User: An arginine stands at the centre of this site, on a helix lined with other basic residues. The target is the transcriptional regulatory protein KdpE.

Target sequence: MGDTAAPFALGDLVIDYAQRRVEIADQPVHLTPIEYEMLRVLSLNGGRPLTHEQLLRRVWRVTHSGDPQVVRTHMRRLRRKLGDDADSPRYIFTEPRVGYRMPEAEVVD

Starting minibinder: PRFDLDFDLSSDDPNFTDEEWSRALMIVLYYRRHGLGSPEAERFIGEVVAVIDADDPSEEGDRELARAMARALRVIAEDQEAAAAQ

Predicted structure:
Amino acid sequence: MGDTAAPFALGDLVIDYAQRRVEIADQPVHLTPIEYEMLRVLSLNGGRPLTHEQLLRRVWRVTHSGDPQVVRTHMRRLRRKLGDDADSPRYIFTEPRVGYRMPEAEVVD
Amino acid sequence: PRFDLDFDLSSDDPNFTDEEWSRALMIVLYYRRHGLGSPEAERFIGEVVAVIDADDPSEEGDRELARAMARALRVIAEDQEAAAAQ
Repeated sequence: MGDTAAPFALGDLVIDYAQRRVEIADQPVHLTPIEYEMLRVLSLNGGRPLTHEQLLRRVWRVTHSGDPQVVRTHMRRLRRKLGDDADSPRYIFTEPRVGYRMPEAEVVD
Repeated sequence: PRFDLDFDLSSDDPNFTDEEWSRALMIVLYYRRHGLGSPEAERFIGEVVAVIDADDPSEEGDRELARAMARALRVIAEDQEAAAAQ
């Protein structure tokens, strides 16, 4: 699954994987390549938490020398760009002692 | 490893693009994790870590982090230049 997956929709968030575009409430959101890849990986695994190690490996291509603070710091910036609030999240949830999770995409009839 | 340190570090209040901000963070934290800095670099890297640990989610927190990273990167760049001259 990747760039050929159907667009992801959750509340006001839309991810168009084919065009690598992200919108909140029909307004484009500019993400760096790292921020986009974090969002892509989380959304494609909606409903399942990803650990810091999994995010470092999948996004930064680092397995054993990566600093978990890289993930946390980039996540803070990603949340702010999405208008998400870590204390009352809509899109990205912190799973204590596990990592981060996005809900599954909304079912569109 | 030698990093591309093509940042505008001439200001005490850097105007990093989003890509530069991310790359700066990656370089500084790599130096911290692998202990690559000179003693002077280690002090400024420690300041970056302290700003991260303060965990200020606001835009001012991002600006404080950018300023701390710029200070660390100046010393890292000097260290890389000194090593290359040998």

How should I read the comparisons?

Model: Every structure and outcome comes from prediction, with no binding measured. Changes are always in the binder, and the residues they contact are the target's.

User: E19, in helix 1, has no steady contact. If E19D were the only difference from the starting design, would binding remain the same?

Model: Yes, predicted binding stays about the same. D19 only grazes target P33, so shortening this acid seems to matter little. The start remains the running best.

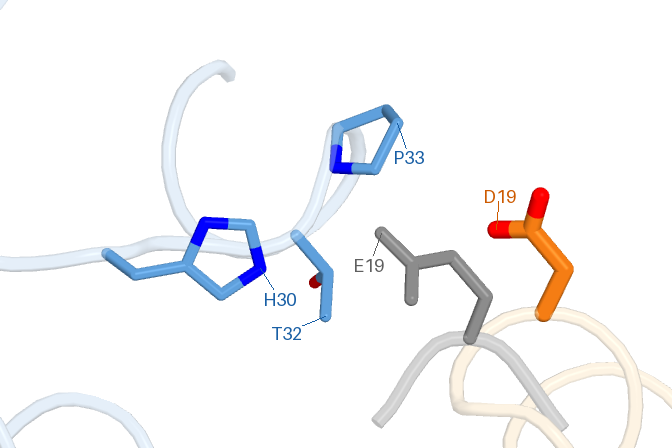
E19D near target H30, T32 and P33, with the old side chain gray, the new one orange and target residues blue. Dashes in these pictures mark polar contacts in a single prediction; a bond that most other predictions lack is treated as absent in the text.

User: D53 grazes Q69, D56 grazes R76, and D62 in helix 3 forms salt bridges with R76, R77 and R80. Would D53E, D56M and D62V together mature affinity?

Model: No, predicted affinity erodes sharply, and no reliable pose emerges. Valine cannot pair with arginines, a plausible cause, though three residues change at once.

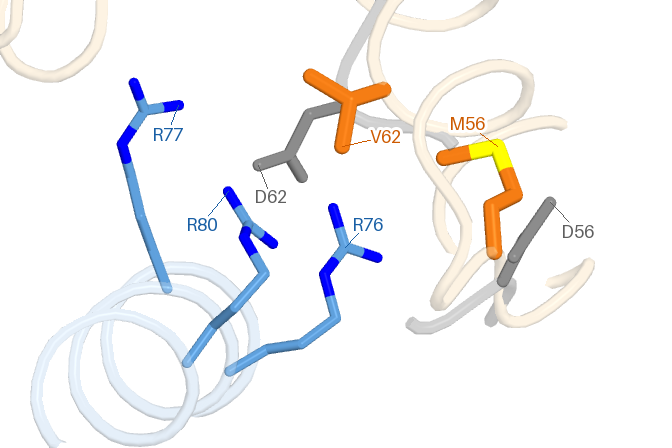
D62V and D56M laid onto the earlier pose, by target R76, R77 and R80.

User: S22 in helix 1 hydrogen-bonds to H74, while E19 and V49 lack steady contacts. Would a design with E19Y, S22E and V49L be a stronger or weaker candidate?

Model: Stronger, the prediction suggests, and it becomes the running best. E22 hydrogen-bonds to T32 and lies against I34 and H74, despite the nearby target acid E35. Binder D53 gains a salt bridge to R72. Y19 and L49 make no steady contact, so glutamate's reach may be what helps, but it is not isolated.

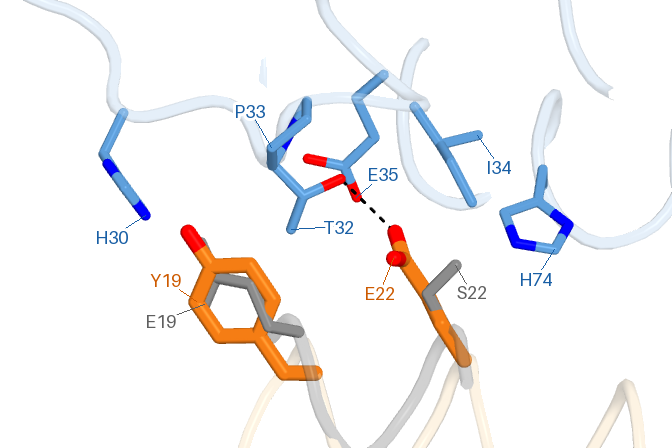
S22E and E19Y near target T32, P33, I34, E35 and H74.

User: Loop residue S58 just brushes R80. Does the binder bind better with S58W?

Model: No, it is predicted to bind far worse, without a dependable pose. The contacts don't explain this; perhaps the loop cannot accommodate so large a ring.

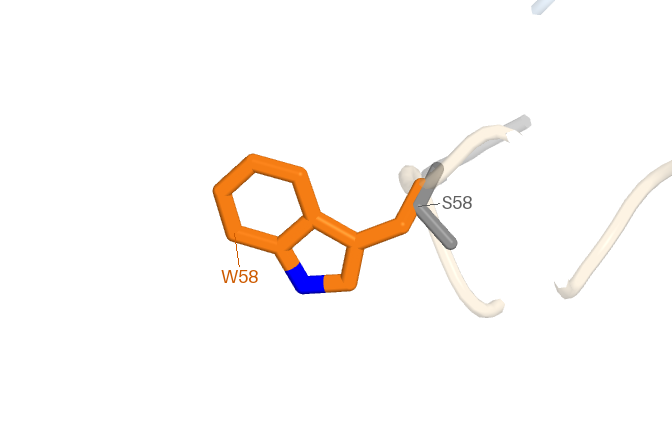
S58W, with no target residue close enough to draw.

User: In helix 1, L29 rests on Q69 and V70, while M26 and R32 now lack steady partners. How do M26F, L29M and R32K affect recognition?

Model: Predicted recognition improves, giving a new running best. M29 lies against D67 and V70, K32 forms a salt bridge with D67, and F26 has no steady contact. Binder D53 also gains a hydrogen bond to Q69. The new charge pair may help, though credit belongs to the set.

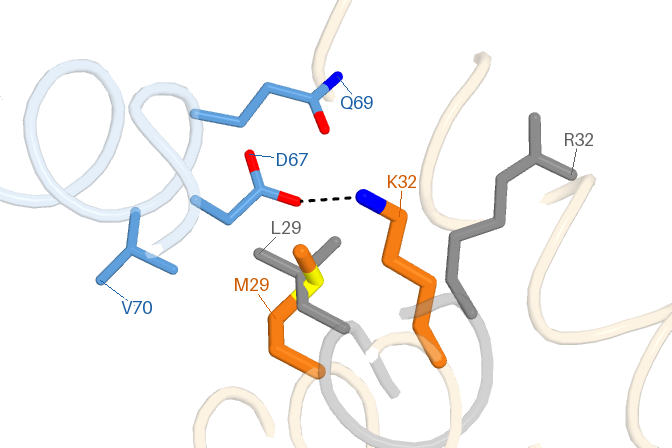
L29M and R32K by target D67, Q69 and V70.

User: D53 now holds Q69 and R72, D56 grazes R76, and D62 bridges the three arginines. Do D53K, D56K and D62Q improve binding, or are they a liability?

Model: They are a large predicted liability. The pose changes, and none of the new residues keeps a steady contact. Removing three acids and adding two lysines probably sets the binder against this positive surface.

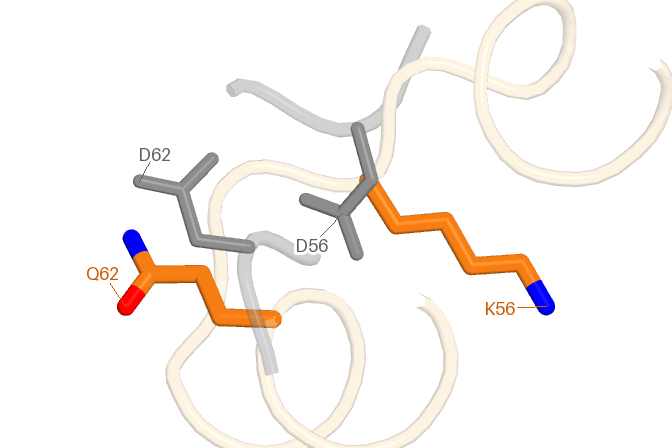
D62Q and D56K, with the old binder laid onto the new pose and no target residue close enough to draw.

User: W21 sits against T73, H74 and R77. P57 rests on R76 and hydrogen-bonds to R80 through its backbone, while E59 has no steady partner. If W21F, P57S and E59P were the only differences from the running best, would binding remain the same?

Model: No, it is expected to decrease. F21 keeps T73 and R77 but not H74, S57 keeps R76 but loses the R80 bond, and P59 makes no steady contact. Moving a proline may reshape the loop, though this design cannot separate the causes.

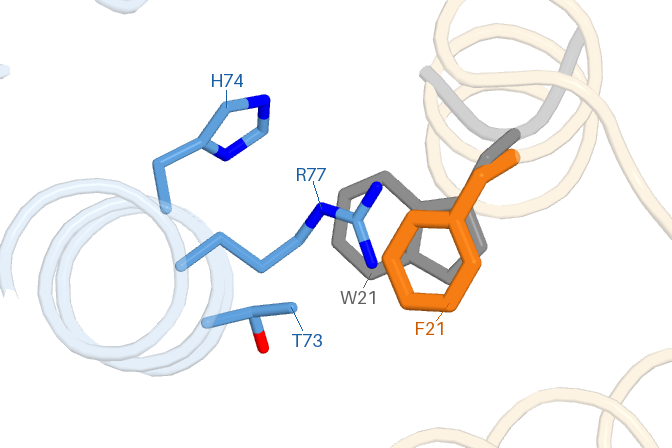
W21F by target T73, H74 and R77.

User: L25 in helix 1 leans on T73, loop residue D55 pairs with R76, and D62 has its three salt bridges. Would L25R, D55N and D62T mature affinity?

Model: No, computed affinity falls steeply, with no trustworthy pose. Two acids disappear and an arginine replaces a nonpolar contact, all likely unwelcome beside a basic helix.

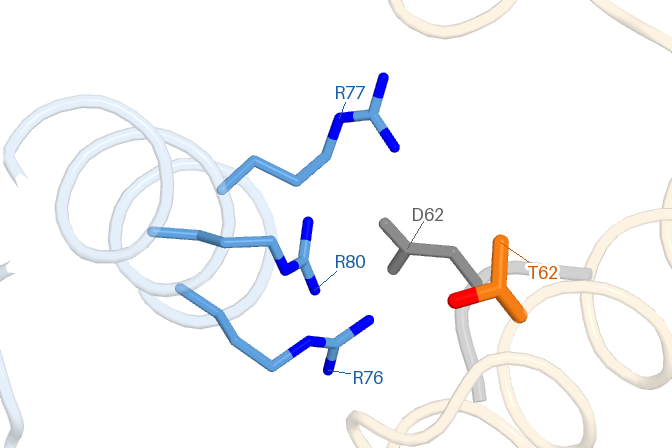
D62T laid onto the earlier pose, by target R76, R77 and R80.

User: D18 in helix 1 touches T32 and pairs with R77 and K81, though it lies near E35. D56 grazes R76, and D62 holds its arginines. Would D18W, D56A and D62Q make a stronger or weaker candidate?

Model: Much weaker, by prediction, and the pose becomes uncertain. Both acids that pair with R77 are gone, which may be the main reason.

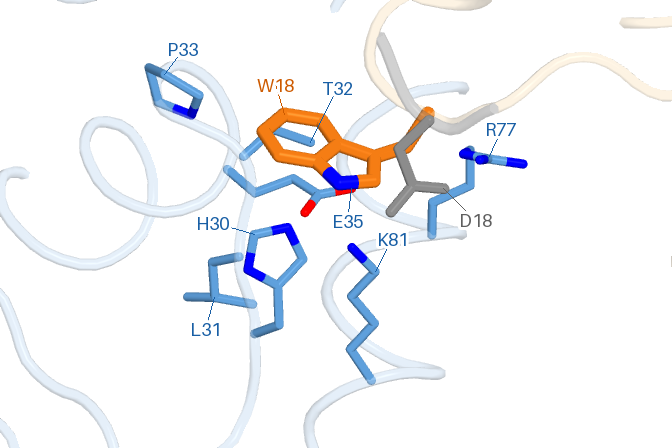
D18W laid onto the earlier pose, near target T32, E35, R77 and K81.

User: The running best still has W21 against T73, H74 and R77. Does it bind better with W21F alone?

Model: Yes, better in the model, so F21 is carried forward. It keeps T73 and R77 and gives up H74. The smaller ring may fit more comfortably, although the contacts show no clear reason. This suggests the earlier loss came from P57S, E59P or the combination.

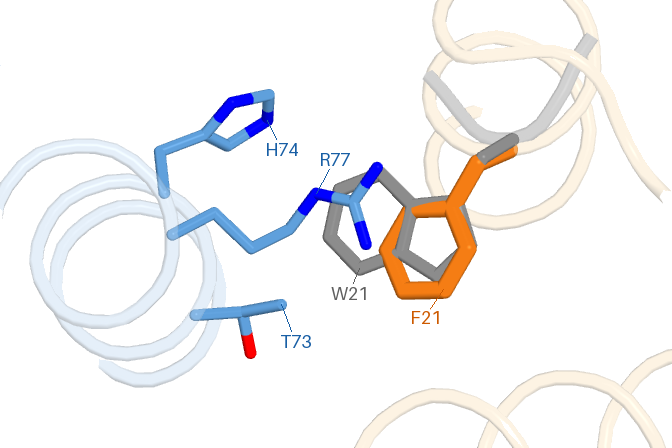
W21F alone, by target T73, H74 and R77.

User: R33 in helix 1 pairs with D67, D53 holds Q69 and R72, and D62 bridges R76, R77 and R80. What do R33Q, D53K and D62N do to recognition?

Model: Predicted recognition suffers badly, and no convincing pose remains. Each change removes or reverses a paired charge, so any could contribute.

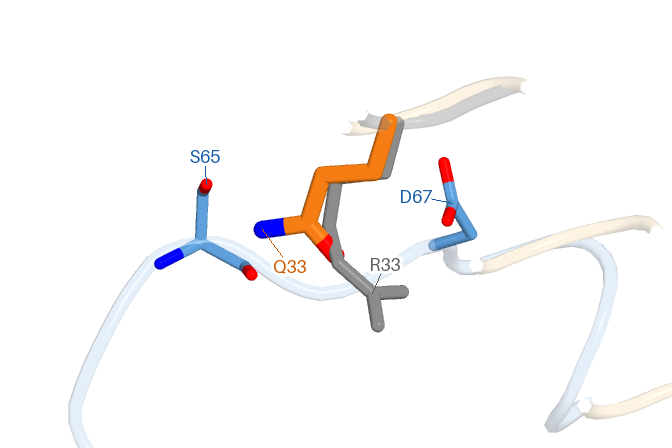
R33Q laid onto the earlier pose, near target S65 and D67.

User: I52 in helix 2 rests on Q69, the D56 backbone now hydrogen-bonds to R76, and D62 keeps its three partners. Do I52F, D56E and D62E improve binding, or are they a liability?

Model: They are a serious liability in the prediction. F52 still meets Q69, but E56 only skims R76, and E62 pairs with just R77 and R80. The binder's D53 bridge to R72 and P57 bond to R80 also vanish. Charge is unchanged, so geometry seems to matter too, whether through the longer acids or the bulkier F52.

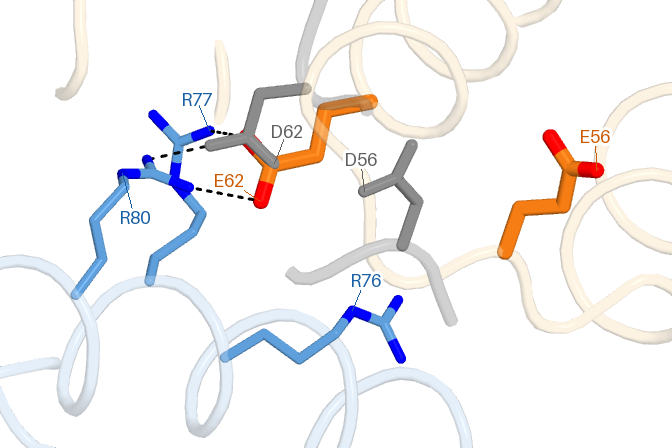
D62E and D56E by target R76, R77 and R80.

User: P57 contacts R76 and R80, S58 brushes R80, and L65 in helix 3 grazes T73 and R76. With P57D, S58H and L65S, would binding remain the same?

Model: No, it is predicted to drop greatly, with no reliable pose, despite an added acid. Losing proline's rigidity or leucine's nonpolar bulk may unsettle the binder, as might another ring at 58.

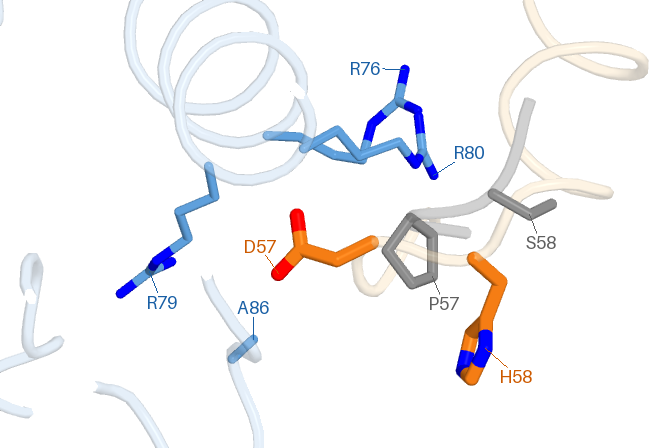
P57D and S58H near target R76, R79 and R80.

User: D18 still touches T32 and bridges R77 and K81, close to E35. Would D18N be an affinity-maturing change?

Model: No, modelled affinity erodes severely, and the pose is uncertain. Asparagine keeps the size but drops the charge, so those salt bridges apparently outweigh any repulsion from E35.

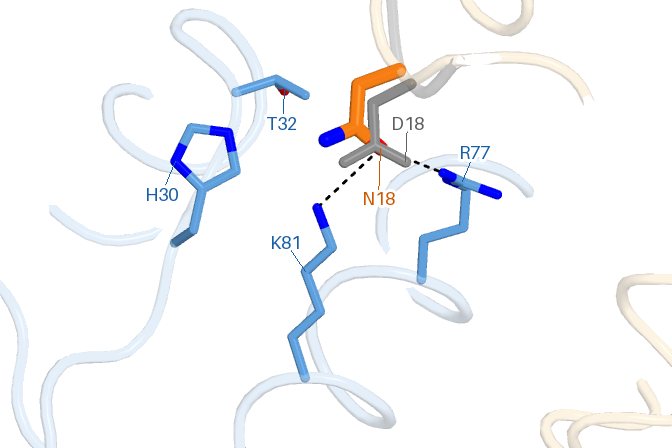
D18N near target H30, T32, R77 and K81.

User: L25 leans on T73, D53 holds Q69 and R72, and D62 pairs with its arginines. Would L25F, D53N and D62Y make a stronger or weaker candidate?

Model: Far weaker, the model suggests, with no settled pose. Two charges are lost and two rings may crowd the interface; their shares cannot be separated.

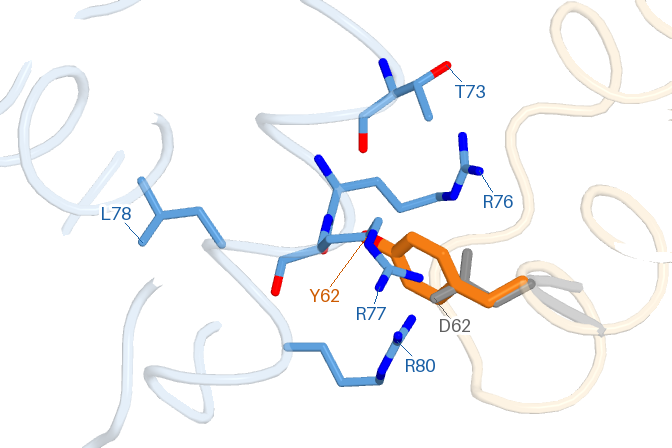
D62Y laid onto the earlier pose, near target T73, R76, R77 and R80.

User: E22 hydrogen-bonds to T32 and lies against I34 and H74, near E35. Does the binder bind better with E22L?

Model: No, predicted binding is far worse, with no credible pose. Serine and glutamate each form a hydrogen bond here and leucine's side chain cannot, so the position probably needs a polar tip.

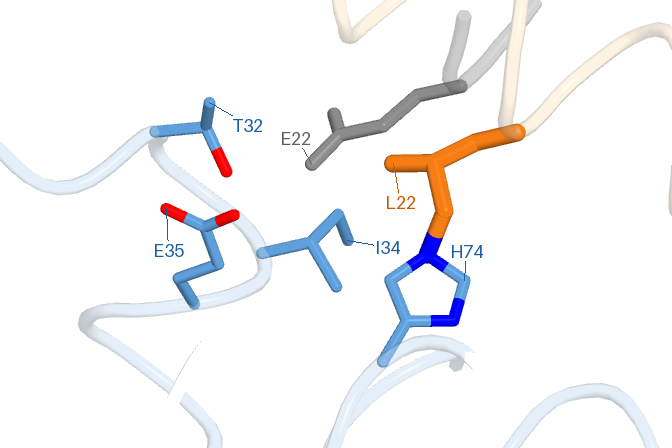
E22L by target T32, I34, E35 and H74.

User: Which design is best overall?

Model: The one carrying E19Y, W21F, S22E, M26F, L29M, R32K and V49L, predicted to bind far better than the start. Its interface is confidently modelled, and Y19 now rests on target T32 and P33.

Final sequence: PRFDLDFDLSSDDPNFTDYEFERALFIVMYYKRHGLGSPEAERFIGEVLAVIDADDPSEEGDRELARAMARALRVIAEDQEAAAAQ

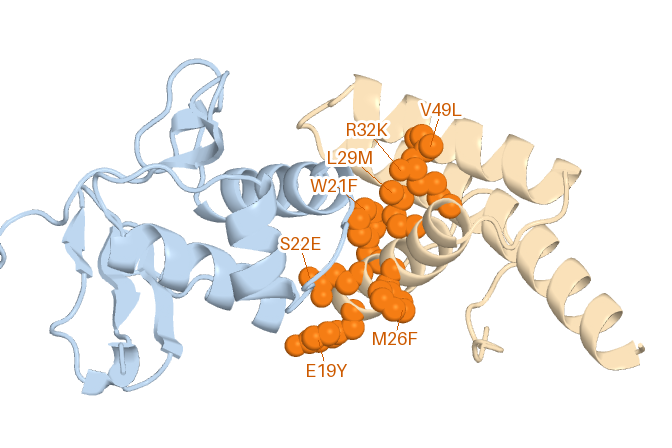
The final complex, target pale blue and binder pale orange, with side chains that differ from the start as orange spheres.

User: What does this target want from a binder?

Model: The predictions favor acids facing its basic helix: binder D18 for R77 and K81, D53 for R72, D55 for R76, and D62 for R76, R77 and R80. Only D18 is isolated; every design altering D62 fares far worse, but always with other changes.

Along helix 1, they favor phenylalanine over tryptophan at 21, against T73 and R77, and a hydrogen-bonding glutamate at 22, by T32. Less certainly, they favor nonpolar L25 and M29 against T73 and V70, and basic K32 and R33 beside target D67.

They argue against neutralising or reversing those acids, assuming glutamate can replace aspartate, putting leucine at 22, or disturbing the loop by replacing P57 or adding bulk at 58.